Q: The target is a DUF985 domain-containing protein from Collimonas: MYTPARLIQHLSAYLEELEQLIAAGAGGLPAEALNIKHYLETLHALPAQQRLTAAHIRHGLALETHPEGGFYREFIRNQAYTVIFYLLPEQAISSWHSLQDTEERFKLISGDSLVIPKITADGIWKSAEAVTDDNDVVIEKNAAGFGDWFGAYPSGEYGLVTCECRGPFEFAKFKIAGQEDVGAFRRHNLEHAQLIDRLTPKNC

The starting binder is a nanobody, numbered sequentially: EVQLVESGGGLVQPGRSLTLSCAASGFSIGLGVGGWYRQAPGKQRELVAAILGPRIYYADSVKGRFTISRDNAKNSIYLQMNSLRPEDTALYYCAAKEYGSNEIYWGQGTQVTVSS

The two are predicted to dock like this:
């Protein structure tokens, strides 16, 4: 869960993928590959039982501050997909948003599970799946319109995931919930109101 | 009234830098969707750089040279353009979406011309 060995395994696999993309001229981000290599060297030098903190990972992967209190960095990009690191410490969230014509996959790589609540496009509670070592959470592609509304929060101290996104990167294909959307979420799903409010965008 | 105002364009030599600024009024751009498009004469408008929720995008032609940033206190986004090339010559537009809206708001544009 918090050991260097598990994070080393995931980062090594992603570094190999990134290096193949760079070598093929198929995209990839050489500075990101170097950053991952340097962090892998740091991780290999740690005691096997070292408990990794969110701060250690944030600094090691050079993750950028997200306005909602999380940290992220894109490290793979090609014509087919992008991958980011996404770190949510205990008080950070990802607010309700929706994608069109885009699939997104959450894979746990360190720390605690992230919980990914989903509300249907028409405002009805759907599920709240946890990203675990054995269970990726997928936001399904909807080419005809915006898909499920979803957000994220850590189940414990922090969660580090990768988010793989397959679809067009366009302003028109992305929206964040506003007051009218959240109002509908609450009206249709009274039993989930506290979580709905927790994941409501600030200044909404 | 929602308004986006760009500034910082100009004429510069290849290899030099410029910083574009976009100030928003009438809504907040801090957490939502904000970015920069450009349009060269006779070309289609293209997305240059954007912040979309947890993601930052750069067009392949500008990666490593351009950096998008934001200042929530000033309700502004910025585009730092380094190592400018003649092919970066274009009218640069700030664009943003309001929370809960599919409507894209556009600035008037600021001209960037890269010429020796």
């Amino acid at each position: 869960m918090y050991t260097p060995a598990r994070l080393i395994q995931h980062l090594s696999a992603y570094l190999e993928e990134l290096e193949q993309l760079i070598a093929a001229g198929a995209g990839g981000l050489p500075a990101e590959a170097l950053n991952i290599k340097h962090y892998l060297e740091t991780l290999h030098a740690l005691p096997a039982q070292q408990r990794l903190t969110a701060a250690h990972i944030r600094h090691g992967l050079a993750l950028e501050t997200h306005p909602e209190g999380g940290f992220y960095r894109e490290f793979i990009r090609n014509q087919a997909y992008t991958v980011i690191f996404y770190l949510l410490p205990e008080q950070a969230i990802s607010s309700w948003h929706s994608l069109q014509d885009t699939e997104e996959r959450f894979k746990l790589i360190s720390g605690d599970s992230l919980v990914i609540p989903k509300i249907t496009a028409d405002g009805i509670w759907k599920s709240a799946e946890a990203v675990t070592d054995d269970n990726d959470v997928v936001i399904e592609k909807n080419a005809a319109g915006f898909g499920d509304w979803f957000g994220a929060y850590p189940s414990g101290e922090y969660g580090l995931v990768t988010c793989e996104c397959r679809g067009p990167f366009e302003f028109a294909k992305f929206k964040i919930a506003g007051q009218e959307d959240v109002g509908a979420f609450r009206r249709h799903n009274l039993e989930h109101a506290q979580l709905i409010d927790r994941l409501t965008p600030k200044n909404c | 009234e929602v308004q986006l105002v760009e500034s910082g364009g100009g004429l510069v030599q290849p290899g030099r830098s410029l910083t574009l600024s976009c100030a928003a009024s009438g809504f907040s751009i801090g957490l939502g969707v904000g970015g920069w498009y450009r349009q060269a004469p006779g070309k289609q408008r293209e997305l240059v750089a954007a912040i979309l929720g947890p993601r930052i995008y750069y067009a392949d032609s500008v990666k490593g040279r351009f950096t998008i940033s934001r200042d929530n206190a000033k309700n502004s986004i910025y585009l730092q353009m380094n190592s400018l090339r003649p092919e970066d010559t274009a009218l640069y537009y700030c664009a943003a979406k309001e929370y809960g809206s599919n409507e894209i708001y556009w600035g008037q544009g600021t001209q960037v011309t890269v010429s020796s």

All structures and binding effects here are computed predictions, not measurements.

The first trial is G35L/R55I/I56W. The binder's Gly35 grazes target Phe171, and its Ile56 rests on target Tyr72. Its Arg55 forms a salt bridge with the target's Glu104, hydrogen bonds to Thr82 and the Cys163 backbone, and contacts with Ile84, Cys165 and Phe169. Would these mutations hurt binding?

A: Yes, they're predicted to hurt badly, so the starting design remains the baseline. No reliable pose emerges. Lost polar bonds or added bulk could be responsible.

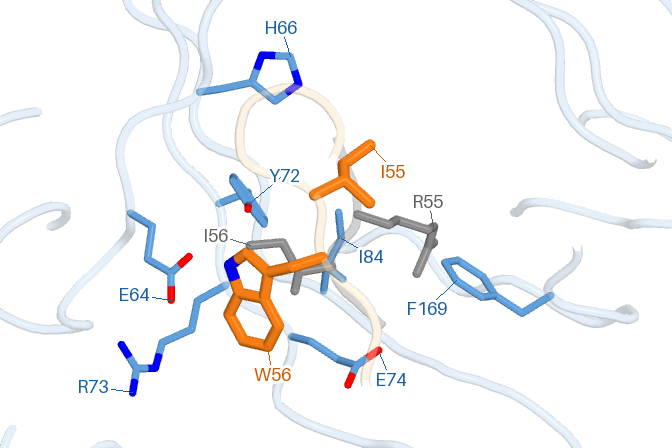
R55I/I56W overlaid on the baseline pose near target Tyr72, Ile84 and Phe169, with old side chains gray, new ones orange and target residues blue. These views use one predicted model apiece and draw its polar contacts as dashes; only those that persist from model to model count as bonds in the text.

Q: In G34D/I56L/I104L, binder Gly34 starts out brushing target Phe171, while binder Ile56 and Ile104 lie against target Tyr72 and Phe171, respectively. Is binding stronger or weaker?

A: Much weaker, by prediction, with no dependable pose. A charge near the target's Phe171 ring may be costly, though the leucines could also fit poorly.

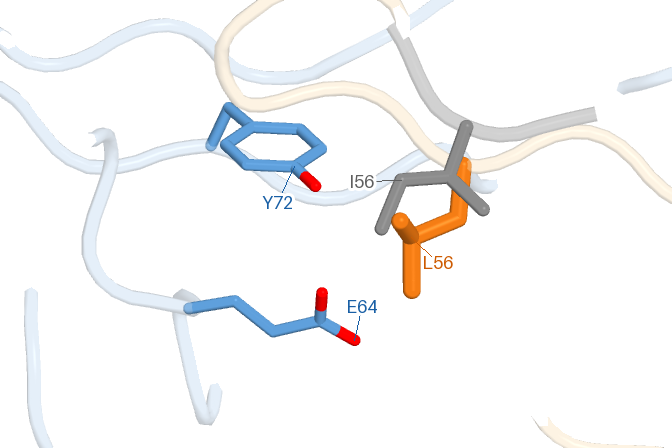
I56L overlaid on the baseline pose beside target Glu64 and Tyr72.

Q: I29S/S101G changes the binder's Ile29 in CDR1 and Ser101 in CDR3, neither in steady contact with the target. Where does it stand relative to the baseline?

A: Far ahead in predicted binding, and it becomes the baseline. Binder Ser29 only skims target Asn203 and Cys204, and binder Gly101 skims target Lys175. Elsewhere, binder Pro54 gains a backbone hydrogen bond to target His66, and binder Asp60 a salt bridge with target Arg77. The mutations may act indirectly, letting the loops settle better.

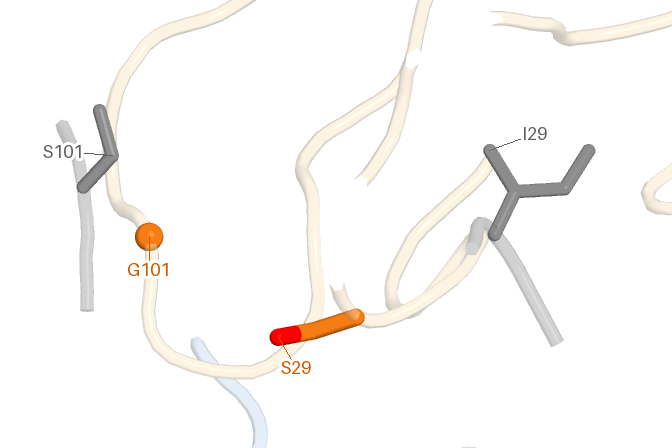
I29S/S101G, with the earlier binder overlaid on the new pose.

Q: L31F/V33A alters CDR1, where Leu31 has no lasting target contact and Val33 sits against target Phe171 and Ile176. Would it hurt how the binder sticks?

A: Yes, it's predicted to hurt. Binder Phe31 finds no steady partner, while Ala33 keeps target Phe171 but loses Ile176. Alanine may be too short to span that hydrophobic patch, although its effect isn't isolated.

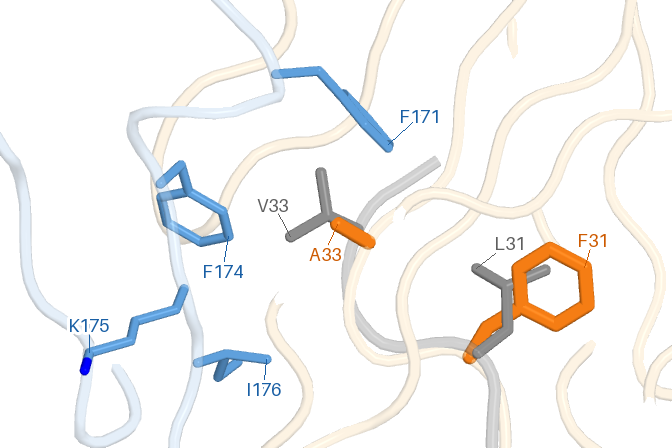
L31F/V33A with target Phe171, Phe174 and Ile176.

Q: Next is L52H/Y58P/K97G. Binder Leu52 nestles among target Phe169, Phe171 and Phe174, and the backbone of binder Tyr58 hydrogen-bonds to target Arg77. Binder Lys97 lies along target Phe171 and Ala172, bonding to the backbone of Ala172 and Phe174. Stronger or weaker?

A: Far weaker is the prediction, and the pose is uncertain. Each mutation has a plausible cost: histidine brings polarity into an aromatic cluster, proline removes a backbone hydrogen-bond donor, and glycine deletes lysine's bonding side chain.

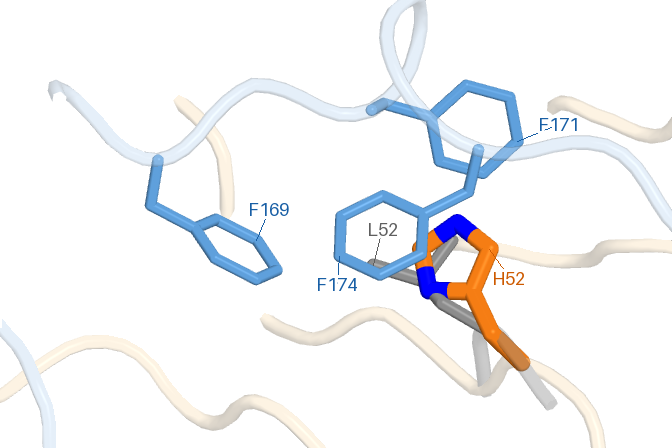
L52H overlaid on the baseline pose among target Phe169, Phe171 and Phe174.

Q: P54S/R55N changes CDR2. Binder Pro54 touches target Tyr86 and His97 and bonds through its backbone to His66. Binder Arg55 contacts target Ile84, Cys165 and Phe174 and hydrogen-bonds to Thr82 and the Cys163 backbone. Where does this variant stand?

A: Well behind the baseline in predicted binding, without a trustworthy pose. Two small polar residues may leave this partly hydrophobic pocket underfilled.

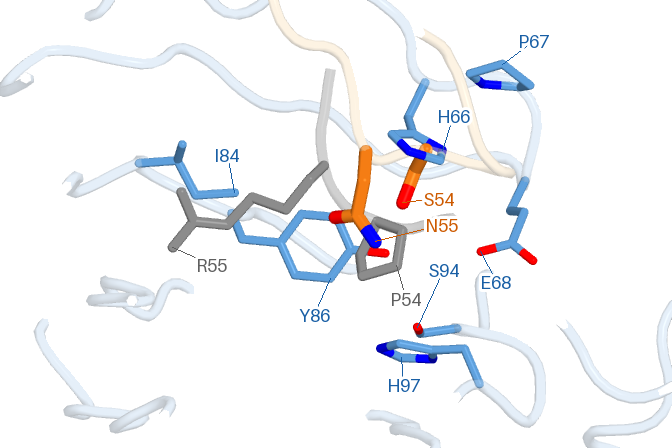
P54S/R55N overlaid on the baseline pose near target His66, Ile84, Tyr86 and His97.

Q: R55W/Y57F replaces that same arginine, plus binder Tyr57, which leans on target Arg77 and Phe169. Would that hurt?

A: Yes, it's expected to hurt greatly. No convincing pose is available to explain why, but a broad, rigid tryptophan may not fit where a flexible arginine does. Losing the tyrosine hydroxyl could also matter.

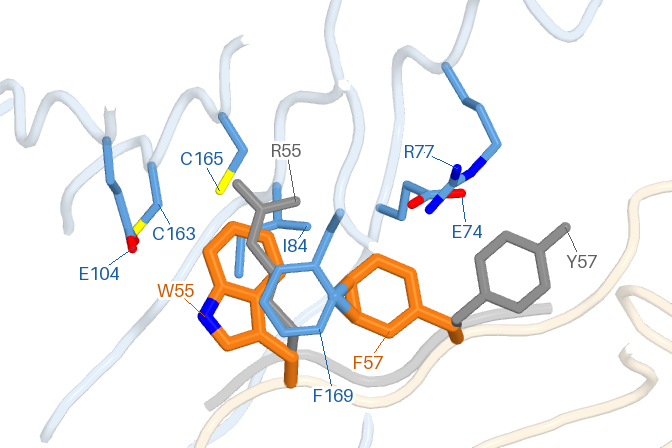
R55W/Y57F with target Arg77, Ile84, Glu104 and Phe169.

Q: In S29M/G100I, binder Ser29 starts at the edge of target Asn203 and Cys204, and binder Gly100 shares a backbone-to-backbone hydrogen bond with target Ile176. Stronger or weaker?

A: Much weaker as modelled, with the binder's placement unresolved. Branched isoleucine may disturb the backbone pairing, while methionine returns bulk to position 29.

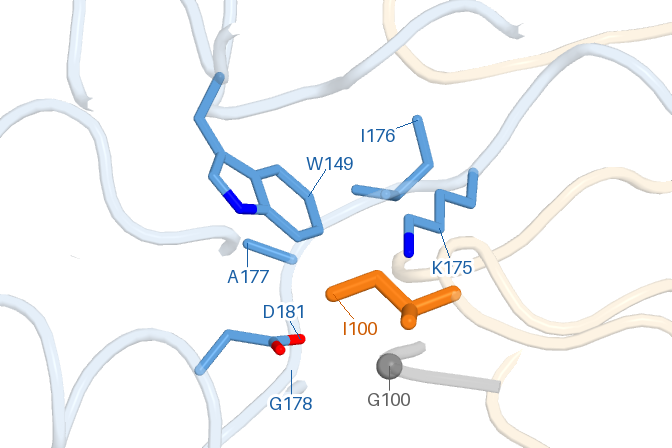
G100I overlaid on the baseline pose near target Lys175, Ile176 and Ala177.

Q: V33I/R55G/A95Y changes binder Val33, against target Phe171 and Ile176; binder Arg55, in the pocket by target Thr82 and Ile84; and binder Ala95, against target Phe171. How does it compare with the baseline?

A: It's predicted to fall far behind, and no pose is reliable. Glycine probably vacates the pocket, while the larger residues may crowd target Phe171.

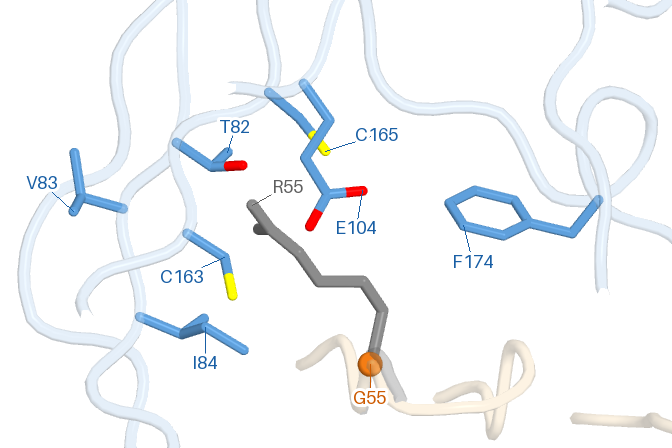
R55G overlaid on the baseline pose near target Thr82, Ile84 and Cys163.

Q: For G34V/P54I, binder Gly34 lightly touches target Phe171, and binder Pro54 meets target His66, Tyr86 and His97. Would this pair hurt binding?

A: No, the prediction is no real effect, so the baseline stays. Binder Val34 still only brushes target Phe171. Binder Ile54 keeps the backbone bond to target His66 and the Tyr86 contact, trading His97 for Phe106. One nonpolar residue seems able to stand in for another here.

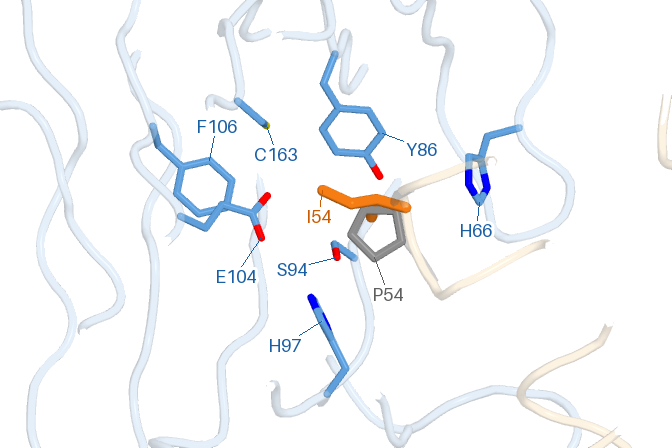
P54I with target His66, Tyr86, His97 and Phe106.

Q: G34V/G53I pairs the same mutation beside target Phe171 with one at binder Gly53, whose backbone hydrogen-bonds to target His66. Stronger or weaker?

A: Stronger, by prediction, and both mutations enter the baseline. Binder Ile53 reaches target Glu68, His97 and Ile176, and binder Leu52 takes over backbone bonding to target His66 from positions 53 and 54. Binder Val34 remains peripheral and also appears in the previous, neutral trial, so isoleucine filling unused space is the likelier explanation.

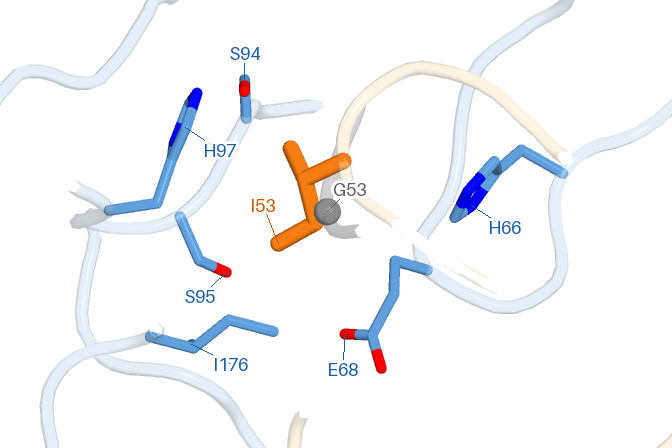
G53I with target His66, Glu68, His97 and Ile176.

Q: Now V33L/L52F. Binder Val33 contacts target Phe171, Phe174 and Ile176. Binder Leu52 sits against target Phe169 and Phe174, with that backbone bond to His66. Where does this variant stand?

A: Far behind in predicted binding, and the pose moves. Binder Leu33 now meets target Phe169 and Phe171, while binder Phe52 meets target His97, Phe174 and Ile176 and lacks the His66 bond. Binder Ile53 loses target Glu68 and His97. The larger side chains seem to displace their neighbours, despite being suitably hydrophobic.

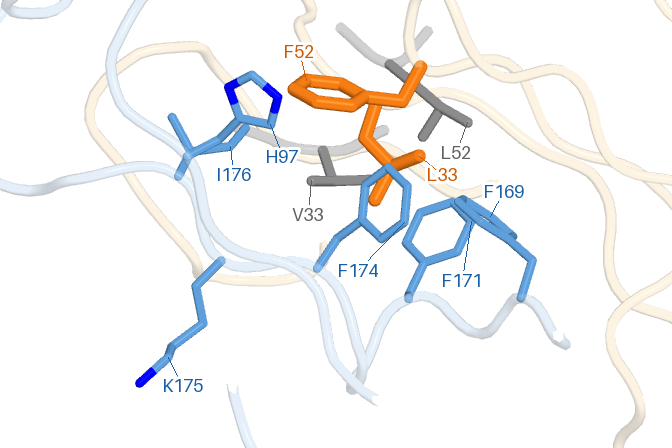
V33L/L52F with target His97, Phe169, Phe171 and Phe174.

Q: I53N/I104Y replaces binder Ile53, against target Glu68, His97 and Ile176, and binder Ile104, against target Phe171 and Ala172. Would it hurt?

A: Yes, a large loss is predicted, with no credible pose. Asparagine may give up useful nonpolar contact, and tyrosine may be too big beside target Phe171.

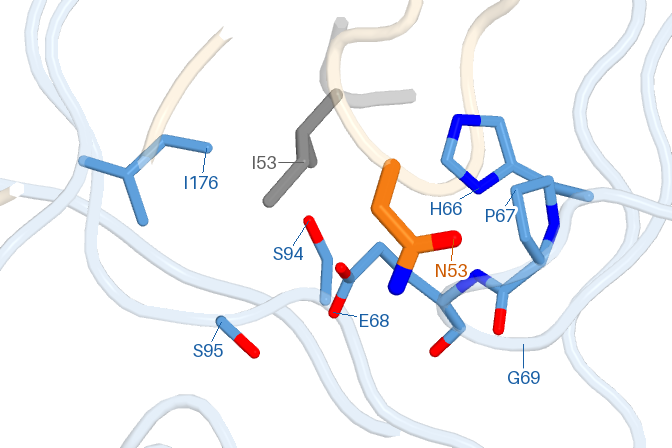
I53N overlaid on the baseline pose near target His66, Glu68 and Ile176.

Q: S29T/I53L/Y57V changes that same Ile53, along with binder Ser29, just reaching target Cys204, and binder Tyr57, resting on target Arg77 and Phe169. Stronger or weaker?

A: Much weaker as computed. Binder Thr29 stays marginal, and Leu53 contacts target His66, Glu68, Phe174 and Ile176. Binder Val57 keeps target Phe169 but loses Arg77, which also loses its bond to the backbone of binder Tyr58. That may contribute, but other bonds form, so the contacts don't fully explain so large a drop.

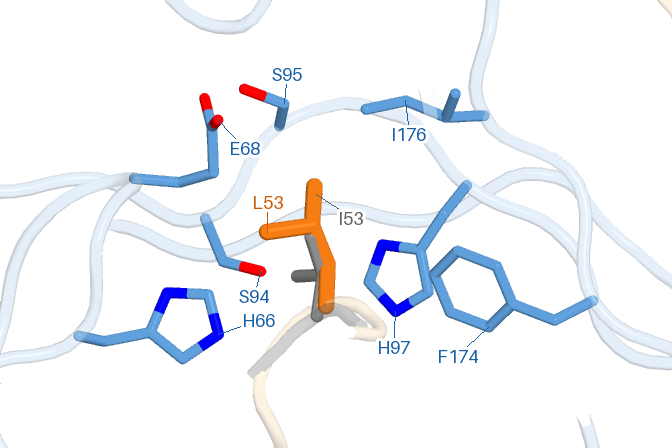
I53L with target His66, Glu68, Phe174 and Ile176.

Q: In P54L/I56G/G100Y, binder Pro54 starts against target Tyr86, binder Ile56 against target Pro67 and Tyr72, and binder Gly100 paired with the target's Ile176 backbone. Where does it stand?

A: Far behind, the prediction says, in a shifted pose. Binder Leu54 moves to target Tyr72 and Ile84, and binder Gly56 merely grazes target Glu74 and Arg77. Binder Tyr100 hydrogen-bonds to target Glu68 and touches Ile176, Pro201 and Lys202, but the backbone pairing is gone. The new contacts apparently cannot make up for the altered fit.

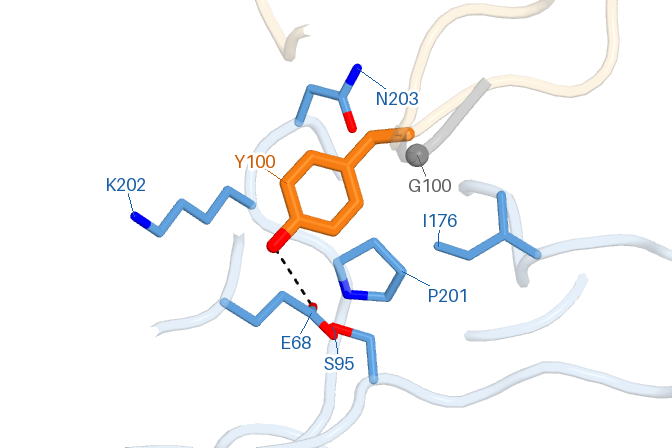
G100Y near target Glu68, Ile176 and Pro201, with the earlier binder overlaid on the new pose.

Q: For G35A/R55Q/I56P, binder Gly35 skims target Phe171, and binder Ile56 touches target Pro67 and Tyr72. Binder Arg55 now lies against target Tyr72 and Ile84, with a salt bridge to Glu74 and a hydrogen bond to Thr82. Would these mutations hurt?

A: No, they're predicted to help, and all three are kept. Binder Ala35 settles against target Phe171. Binder Gln55 retains target Tyr72 and Ile84 and hydrogen-bonds to Glu74, while binder Pro56 meets target His66 and Tyr72. A methyl group may fill a gap, glutamine may preserve enough reach without a charge, and proline may steady CDR2, but their contributions can't be separated.

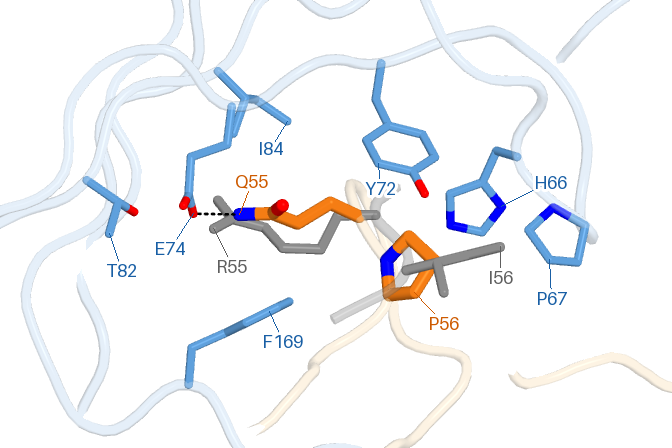
R55Q/I56P with target His66, Tyr72, Glu74 and Ile84.

Q: Which design is best overall?

A: The one carrying I29S/G34V/G35A/G53I/R55Q/I56P/S101G, which has a confidently modelled interface and is predicted to bind far better than the start: EVQLVESGGGLVQPGRSLTLSCAASGFSSGLGVVAWYRQAPGKQRELVAAILIPQPYYADSVKGRFTISRDNAKNSIYLQMNSLRPEDTALYYCAAKEYGGNEIYWGQGTQVTVSS

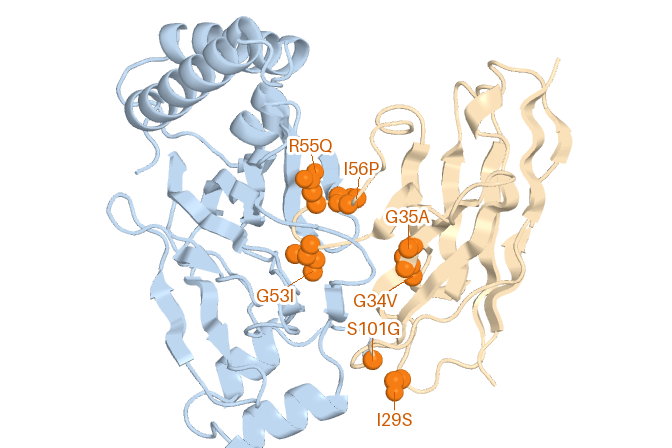
The whole final complex, with the target pale blue, the binder pale orange and side chains that differ from the start as orange spheres.

Q: What does this target want from a binder?

A: The predictions favor a snug hydrophobic seat for target Phe171, built from the binder's Val33, Ala35, Tyr37, Leu47, Ala50, Leu52, Ala95 and Ile104. Size seems to matter, since variants that shrink or enlarge Val33 all fall behind.

In CDR2, they favor isoleucine at 53, nonpolar proline or isoleucine at 54, and proline at 56 beside target His66 and Tyr72. Position 55 appears to suit a long, flexible hydrogen-bonding side chain, which need not be charged. In CDR3, they favor Lys97 and Gly100 bonding to the target's backbone between Phe171 and Ile176. Small residues at binder positions 29 and 101 are favored as a pair.

They disfavor variants with extra bulk at 52, 95, 100 or 104, leucine at 35, a charge at 34, or a short or purely hydrophobic residue at 55. Because every trial combines mutations, these single-position preferences remain inferences.